The target is the ribosome-associated translation inhibitor RaiA from Sinomicrobium.

Target sequence: MKTDVHFVKLNTSKRIEDLTVKKIDTLTKKFDWVIKADVFFKQDPSSDGKGKICEIHLSVPGPEIFASSDKTSFEASLAETLDSIRKQLNKRKQQLNPR

Starting antibody Fv, with VH and VL each numbered sequentially: VH: QVQLVQSGAEVKKPGSSVKVSCKASGGTSDNLILSWVRQAPGQGLEWMGWIITFSGMANYAQKFQGRVIITADESSNTAYMELNSLKSEDTAVYYCAKMTFFTPVGGGGGNEQALSIWGQGTMVTVSS VL: DIVLTQTPLSLPVSLGDQASISCRSSQSLDDYNLNNELHWYLQKPGQSPKLLIYKVSNLASGVPDRFSGSGSGTDFTLKISRVEAEDLGVYFCSQDVGFPLLTFGAGTKLELK

The predicted pose of the binder on its target:
């Protein structure tokens, strides 16, 4: 499973990239049907005190699994986005393995 | 660009089995999802199942559960569909088809999960 | 299970006509978990199906812009602004939001009068 991390019109951060890859690898270890992950870090300068956006797209059997969060730090946005992704992965797992 | 090449036509007797191959070539073969779809003469398309070629995980339409086995050989980039206990109603063209995924572009588009690339089809005739 | 109902089943046309093909879903496809994953395929005589339109309105690579798709929820439409000879064949809608199942409509045969 491949994880691509994109910084949209932002300087890259090896620390955020390494954290993201590690957390996604850990999360997806028990979901061997995840094909790839694309992560986007964005900043919205119009957000009031927020604007650190994390989007995660998982390519999986069936509709993509997607989540996005807009918080005061990229770490906070990543954490909230991953929580939403985890819930969706568990739901999809039940649909793939009803037994 | 990936190409899907299927094995040749087969004539089978009722009660026997058929195994159709689908070889992927001409592109990256990583993390493919391949579907099998059949079409009886003069009729529509019927989805049979899919496989993730990397993991070997497969899922089947309920109608075919227990009769169909979909497998993949990652080393040869080849997927297989085996249909057992053949009946005359199983006479059809059998297609393999690849689902396409692409990287989303900033704020745009989810992945494409449509069957973008199809094999040439394999006619399987079941007759006494 | 999601059932796709195509109308008409046969659509006789003259070259140059506008054509319109409907696909109706037994369940809404724009629910949060369903994401409007409705696609259109064209199968010409003696050929494999080819992807024409994905995710309602997006043209596949190499598809001319006389083709368009629209719709949401339960009601989807494929249109051809000016039918050409290479457009003749059977059009299938499909969905993959009723995961894990893919389903197809019964097809609409576009044929000359």
């Amino acid at each position: 499973m491949k994880t691509d991390v994109h910084f949209v019109k932002l300087n890259t951060s090896k620390r955020i990239e390494d954290l993201t890859v590690k957390k996604i690898d850990t999360l997806t270890k028990k979901f061997d049907w995840v094909i790839k992950a694309d992560v986007f870090f964005k900043q919205d300068p119009s957000s009031d005190g927020k604007g650190k956006i994390c989007e995660i797209h998982l390519s999986v059997p069936g509709p993509e699994i997607f989540a996005s969060s807009d918080k005061t730090s990229f770490e906070a946005s990543l954490a909230e986005t991953l929580d939403s992704i985890r819930k969706q992965l568990n739901k999809r797992k039940q649909q793939l393995n009803p037994r | 660009q990936v190409q899907l090449v299927q094995s040749g036509a087969e004539v089978k007797k009722p009660g026997s089995s058929v195994k159709v191959s689908c070889k992927a070539s001409g592109g990256t073969s990583d993390n493919l999802i391949l579907s099998w779809v059949r079409q009886a003469p003069g009729q529509g398309l019927e989805w049979m199942g899919w496989i993730i070629t990397f993991s070997g995980m497969a899922n089947y339409a309920q109608k075919f559960q227990g009769r169909v086995i979909i497998t993949a050989d990652e080393s040869s980039n080849t997927a297989y569909m085996e249909l057992n206990s053949l009946k005359s109603e199983d006479t059809a063209v059998y297609y393999c088809a690849k689902m396409t995924f692409f990287t989303p572009v900033g704020g745009g588009g989810g992945n494409e999960q449509a069957l973008s690339i199809w094999g040439q089809g394999t006619m399987v005739t079941v007759s006494s | 299970d999601i059932v796709l109902t195509q109308t008409p089943l046969s659509l006789p046309v003259s070259l140059g006509d506008q054509a319109s093909i409907s696909c109706r879903s037994s369940q809404s496809l724009d629910d949060y978990n369903l994401n409007n994953e409705l696609h259109w395929y064209l199968q010409k005589p003696g050929q494999s199906p080819k992807l024409l339109i994905y995710k309602v309105s997006n043209l596949a690579s190499g598809v001319p812009d006389r083709f368009s798709g629209s719709g949401s929820g339960t009601d989807f439409t494929l249109k051809i602004s000016r039918v050409e000879a290479e457009d003749l064949g059977v059009y299938f809608c499909s969905q993959d939001v009723g995961f894990p199942l893919l389903t197809f409509g019964a097809g609409t045969k576009l044929e000359l009068k």

Every structure and every effect on binding here is a computational prediction, and none has been measured.

We begin with VH I33L, and following this mutation, predicted binding is enhanced. In CDR-H1, VH Ile33 rests against target Ile35 and Pro61, while leucine keeps only Pro61. Hydrogen bonds from VH Thr103 to target Lys36 and from the VH Asn111 backbone to target Glu64 also disappear. The contacts don't explain the gain, but this mutant becomes the best design so far.

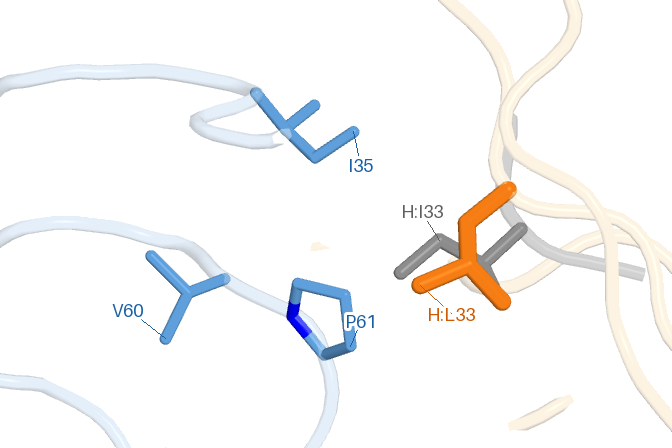
VH I33L beside target Ile35, Val60 and Pro61, with the old side chain gray, the new one orange and the target's residues blue. The close-ups each come from a single predicted structure, whose polar contacts are dashed; a bond that most other predictions lack is treated as absent in the text.

Introduced into that design, VH S55N produces no net change in predicted binding. VH Ser55, in CDR-H2, already lies against target Asp32, and asparagine adds a hydrogen bond to it. An amide suits an acidic neighbor, but perhaps replaces water that served equally well. We keep serine.

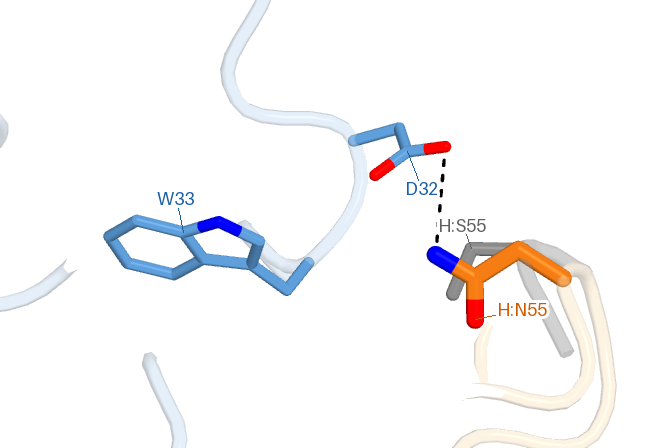
VH S55N with target Asp32 and Trp33.

With VH I52L in place, the antibody is expected to bind about the same. VH Ile52 sits against target Trp33 and Pro61, and leucine reaches Ile35 too. Meanwhile, VH Ser55 leaves target Asp32, and VH Asn59 loses its hydrogen bond to the target's Leu96 backbone. This greasy patch seems to accept either isomer, and isoleucine stays.

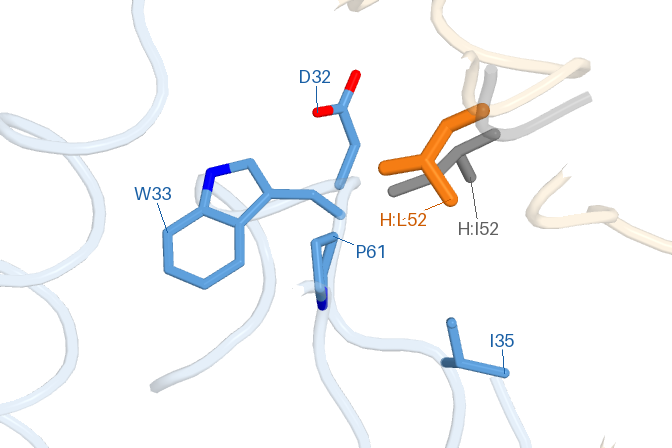
VH I52L among target Asp32, Trp33, Ile35 and Pro61.

Following VH S55L + VL V97I, the target is predicted to be bound far worse than by the best design so far. Beforehand, VH Ser55 meets target Asp32 and VL Val97 grazes target Pro63; afterward, the antibody cannot be placed reliably. Leucine beside a carboxylate is a plausible liability, but we can't separate the mutations, and we drop both.

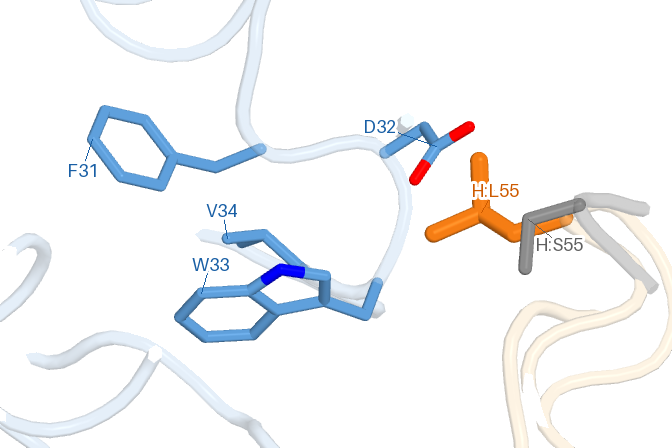
VH S55L, laid onto the earlier design's pose, near target Phe31, Asp32, Trp33 and Val34.

For VL N33G, predicted affinity is roughly retained. This CDR-L1 asparagine only brushes target Pro63, and glycine makes no lasting contact. The side chain apparently contributes little, and the mutation is not carried forward.

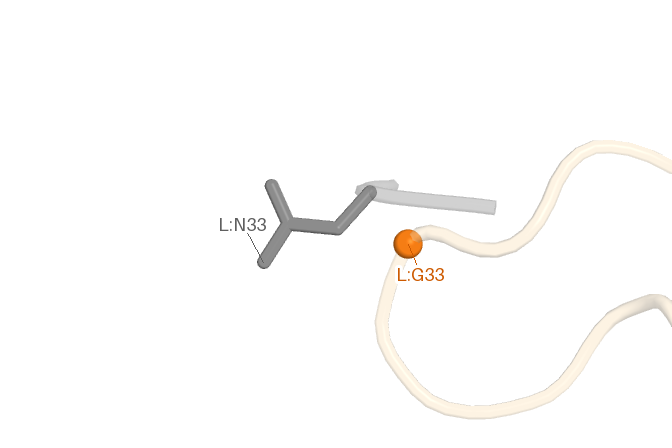
VL N33G, with no target residue close enough to be drawn.

The way I read the prediction, VH N59G + VH G108S is a non-event for binding. Glycine gives up the hydrogen bond from VH Asn59 to the target's Leu96 backbone. In CDR-H3, the new serine skims target Lys42 and Glu55, where glycine had no stable partner, and the VH Gly107 backbone bonds to target His57. These effects may cancel or may all be small. We keep neither mutation.

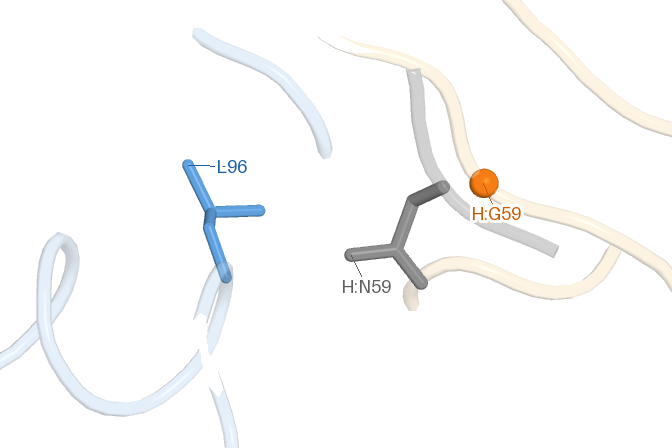
VH N59G near target Leu96.

Following VH I52Y + VH N59D, modelled binding is sharply reduced, and no dependable pose remains. Tyrosine may be too bulky for the space VH Ile52 fills against target Trp33 and Pro61. Aspartate, unlike VH Asn59, cannot donate a side-chain hydrogen bond to the target's Leu96 backbone, though glycine was tolerated there. Either could be responsible, and both are discarded.

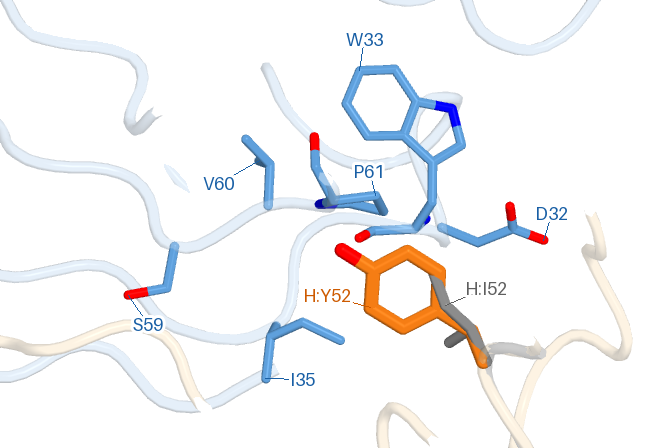
VH I52Y, laid onto the earlier design's pose, among target Trp33, Ile35, Val60 and Pro61.

Introduced into the best design so far, VH G106D leaves computed binding about level. The glycine lightly touches target Lys42 and Glu55. Aspartate might seem a natural partner for that lysine, but the new hydrogen bond uses its backbone, and VH Asn59 lets go of target Leu96. Glycine stays.

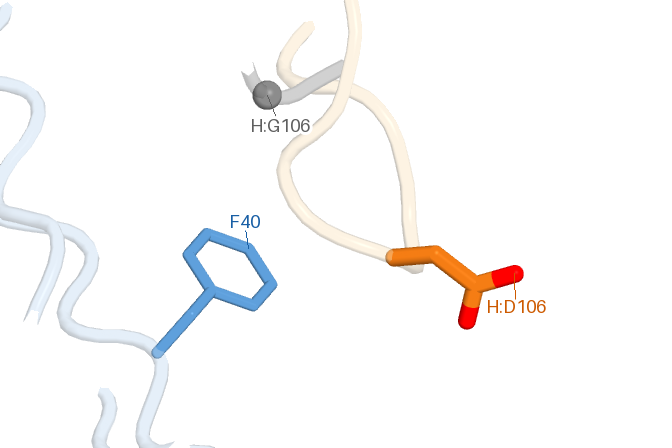
VH G106D near target Phe40, with the old binder laid onto the new pose.

With VH N31K + VH M57L in place, the antibody plausibly binds better, according to the prediction. VH Asn31 only skirts target Asp32, Val34 and Ile35, whereas lysine hydrogen-bonds to the Asp32 backbone. Leucine keeps methionine's hydrophobic contacts with target Trp33 and Leu96. VH Ser55 also gains a hydrogen bond to target Asp32, while VH Asn59 loses its bond to Leu96. A firmer hold on this acidic loop may help, though neither mutation is tested alone. We carry both forward.

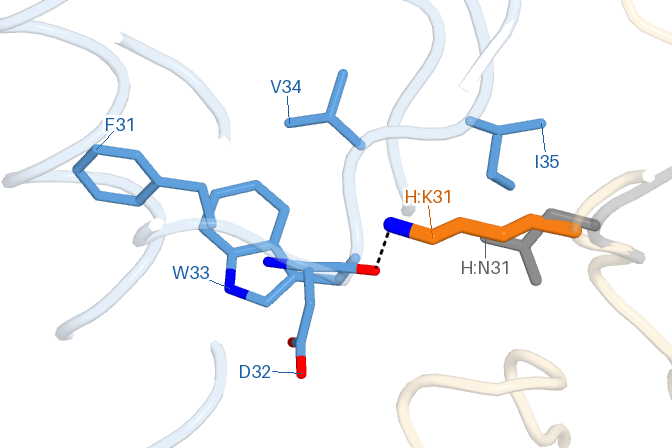
VH N31K beside the target stretch from Phe31 to Ile35.

Following VH P104Y + VH G108K, we expect the target to be bound much worse. VH Pro104 lies on target Asp38, Phe40 and His57, on the strands, and tyrosine keeps only Phe40 and His57. VH Gly108 grazes target Glu55, His57 and Phe66, but lysine finds no steady partner. The pose shifts, and hydrogen bonds to target Asp32 and Glu64 are lost. Larger residues may disturb the shape of CDR-H3, and we reject the pair.

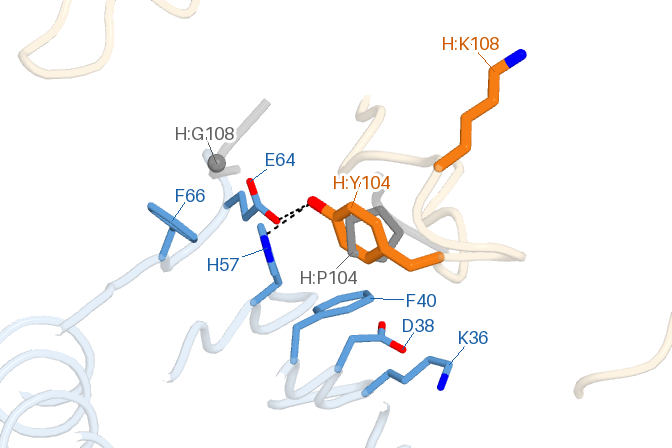
VH P104Y + VH G108K with target Asp38, Phe40, His57, Glu64 and Phe66.

For VH N59Y + VH P104L, predicted affinity is diminished. VH Asn59 by now only brushes target Leu96, and tyrosine makes no consistent contact. Leucine trades proline's seat on target Asp38, Phe40 and His57 for a glancing touch on Phe40. I suspect the missing proline, though this pair can't prove it. Neither is kept.

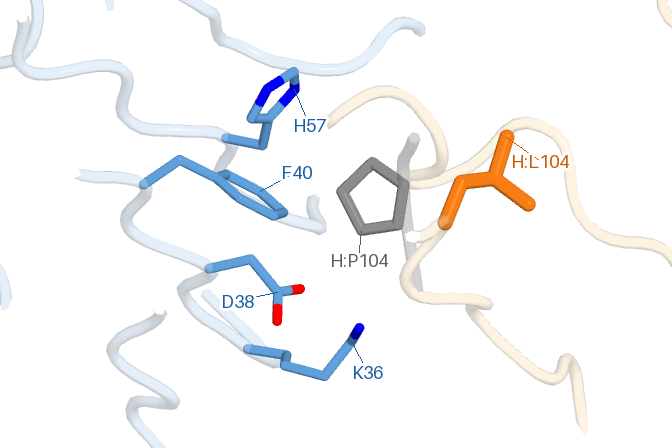
VH P104L facing target Lys36, Asp38, Phe40 and His57.

As I see the prediction, VH G109R + VL E37Y is a gain for binding. Neither original residue has a steady target contact. Arginine now lies against target Phe66, a good match for its long, flat-tipped side chain. Tyrosine, in CDR-L1, covers target Pro63 and hydrogen-bonds to the Glu64 backbone, and VL Val97 settles onto target Gly62 and Pro63. Removing a negative charge near target Glu64 may help too. The pair shares the credit and joins the best design so far.

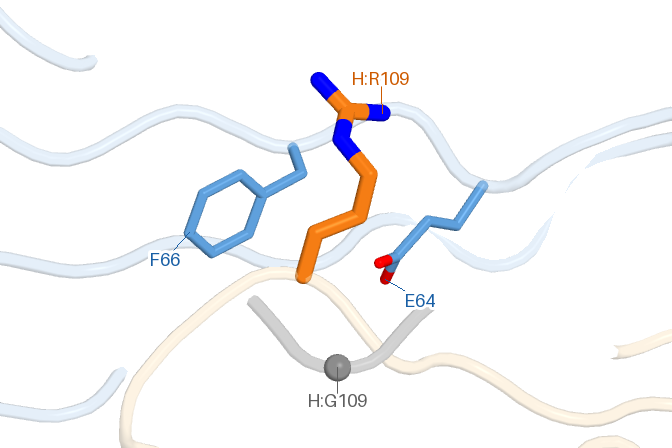
VH G109R with target Glu64 and Phe66.

Following VH F102A + VL P100K, predicted binding is reduced. Phenylalanine and alanine both just graze target Lys36, and lysine brushes target Gln95, where proline had no regular partner. The losses lie elsewhere: VH Asn111 leaves target Glu64, and the VH Gly108 backbone loses its bond to target Glu55. The original residues may support the loops' shapes, and both stay.

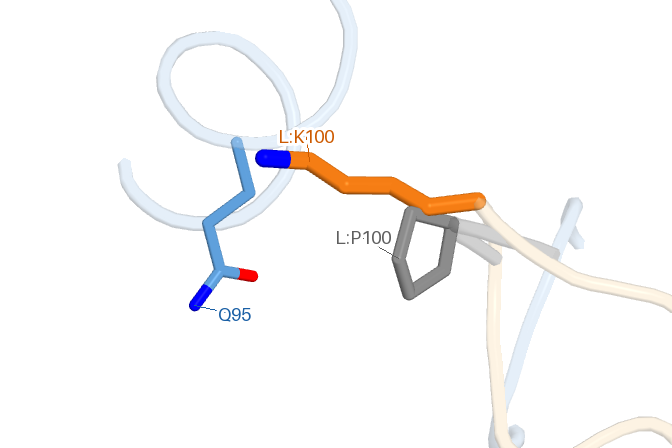
VL P100K near target Gln95.

Introduced alone, VH P104Y produces a loss in computed binding. Proline's contacts with target Asp38, Phe40 and His57 shrink to a light touch on Phe40. VH Arg109 also leaves target Phe66, and VL Val97 lifts off target Gly62 and Pro63. This mutant isolates the position, and suggests that proline's compact, rigid ring both fits the strands and organizes the loop. Proline stays.

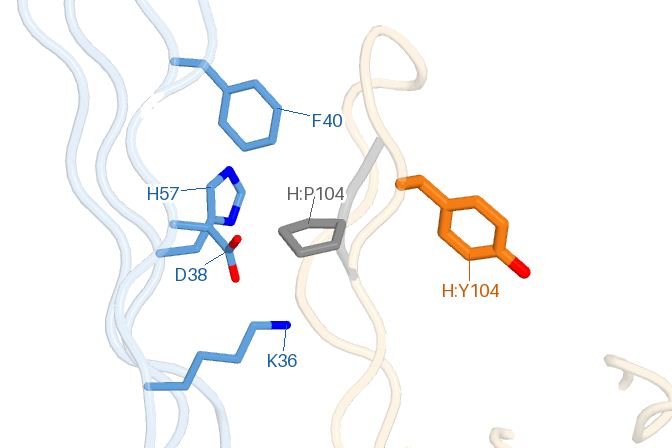
VH P104Y facing target Lys36, Asp38, Phe40 and His57.

With VH F101Y + VH N111T in place, the antibody is predicted to bind about the same. Tyrosine keeps phenylalanine's contacts with target Ile35 and Ser59 and adds a hydrogen bond to the Val60 backbone. Threonine holds target Glu64 as asparagine did, which makes sense for a bond made through the backbone. Neither is adopted.

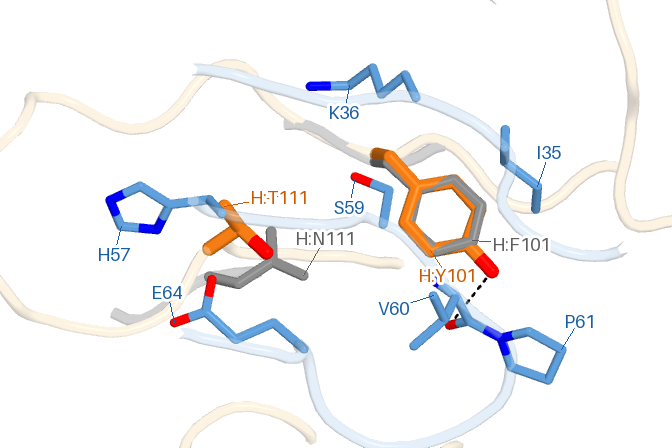
VH F101Y + VH N111T with target Ile35, Ser59, Val60 and Glu64.

Following VH T100I + VL D96N, the target is expected to be bound far worse. Neither original residue holds a steady target contact, nor does isoleucine, and asparagine only skims target Pro63. Yet VH Lys31 and VH Ser55 lose their hydrogen bonds to target Asp32, and VL Val97 no longer rests on target Gly62. The effect looks indirect, perhaps through loop positioning, and we discard both.

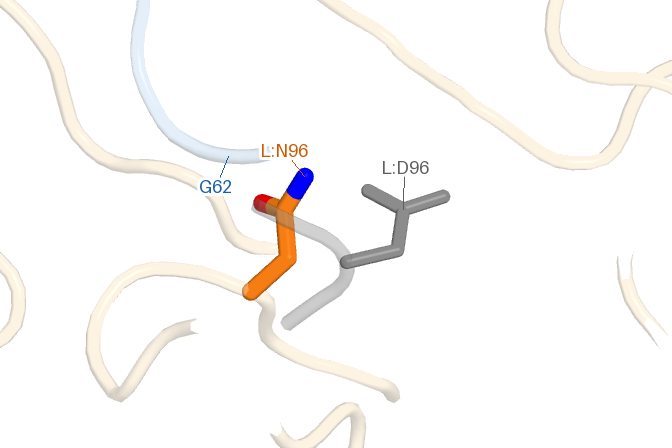
VL D96N near target Gly62, with the old binder laid onto the new pose.

The best design overall therefore carries VH N31K + VH I33L + VH M57L + VH G109R + VL E37Y. It is predicted to bind far better than the starting antibody, with moderate confidence in the modelled interface.

Final sequence: VH: QVQLVQSGAEVKKPGSSVKVSCKASGGTSDKLLLSWVRQAPGQGLEWMGWIITFSGLANYAQKFQGRVIITADESSNTAYMELNSLKSEDTAVYYCAKMTFFTPVGGGRGNEQALSIWGQGTMVTVSS VL: DIVLTQTPLSLPVSLGDQASISCRSSQSLDDYNLNNYLHWYLQKPGQSPKLLIYKVSNLASGVPDRFSGSGSGTDFTLKISRVEAEDLGVYFCSQDVGFPLLTFGAGTKLELK

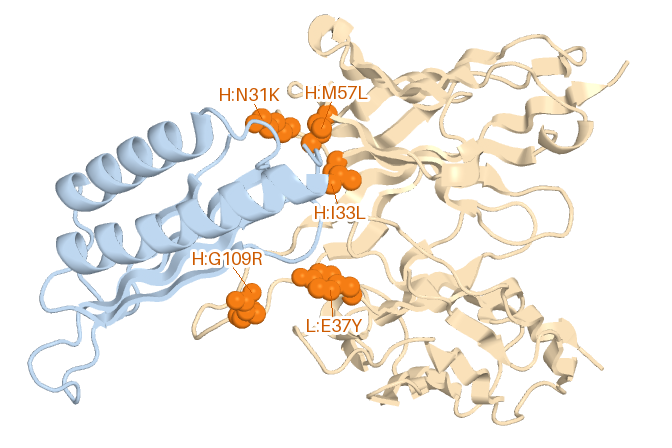
The whole final complex, with the target pale blue, the binder pale orange and side chains that differ from the start as orange spheres.

So what does this target want? The predictions favor hydrophobic cover for its Trp33, Ile35, Pro61 and Leu96, supplied by aliphatic side chains at VH 33, 52 and 57 and aromatic rings at VH 50, VH 101 and VL 99. Beside that patch, they favor hydrogen-bond donors for target Asp32, here VH Lys31 and VH Ser55.

Along the target's Gly62 to Glu64 loop, they favor close packing with backbone hydrogen bonds, from VL Tyr37, VL Val97 and the main chain of VH 110 and 111. On the strands, they favor proline at VH 104 against target Asp38, Phe40 and His57, and, as part of a pair, arginine at VH 109 against target Phe66.

They argue most directly against tyrosine at VH 104. More tentatively, since these mutations came in pairs, they warn against leucine at VH 55 or 104, a bulky ring at VH 52, and disturbing residues that may support the loops, such as VH Thr100, VH Phe102, VL Asp96 and VL Pro100. An extra hydrogen bond often leaves predicted binding unchanged, so judge each mutation by what happens across the whole interface.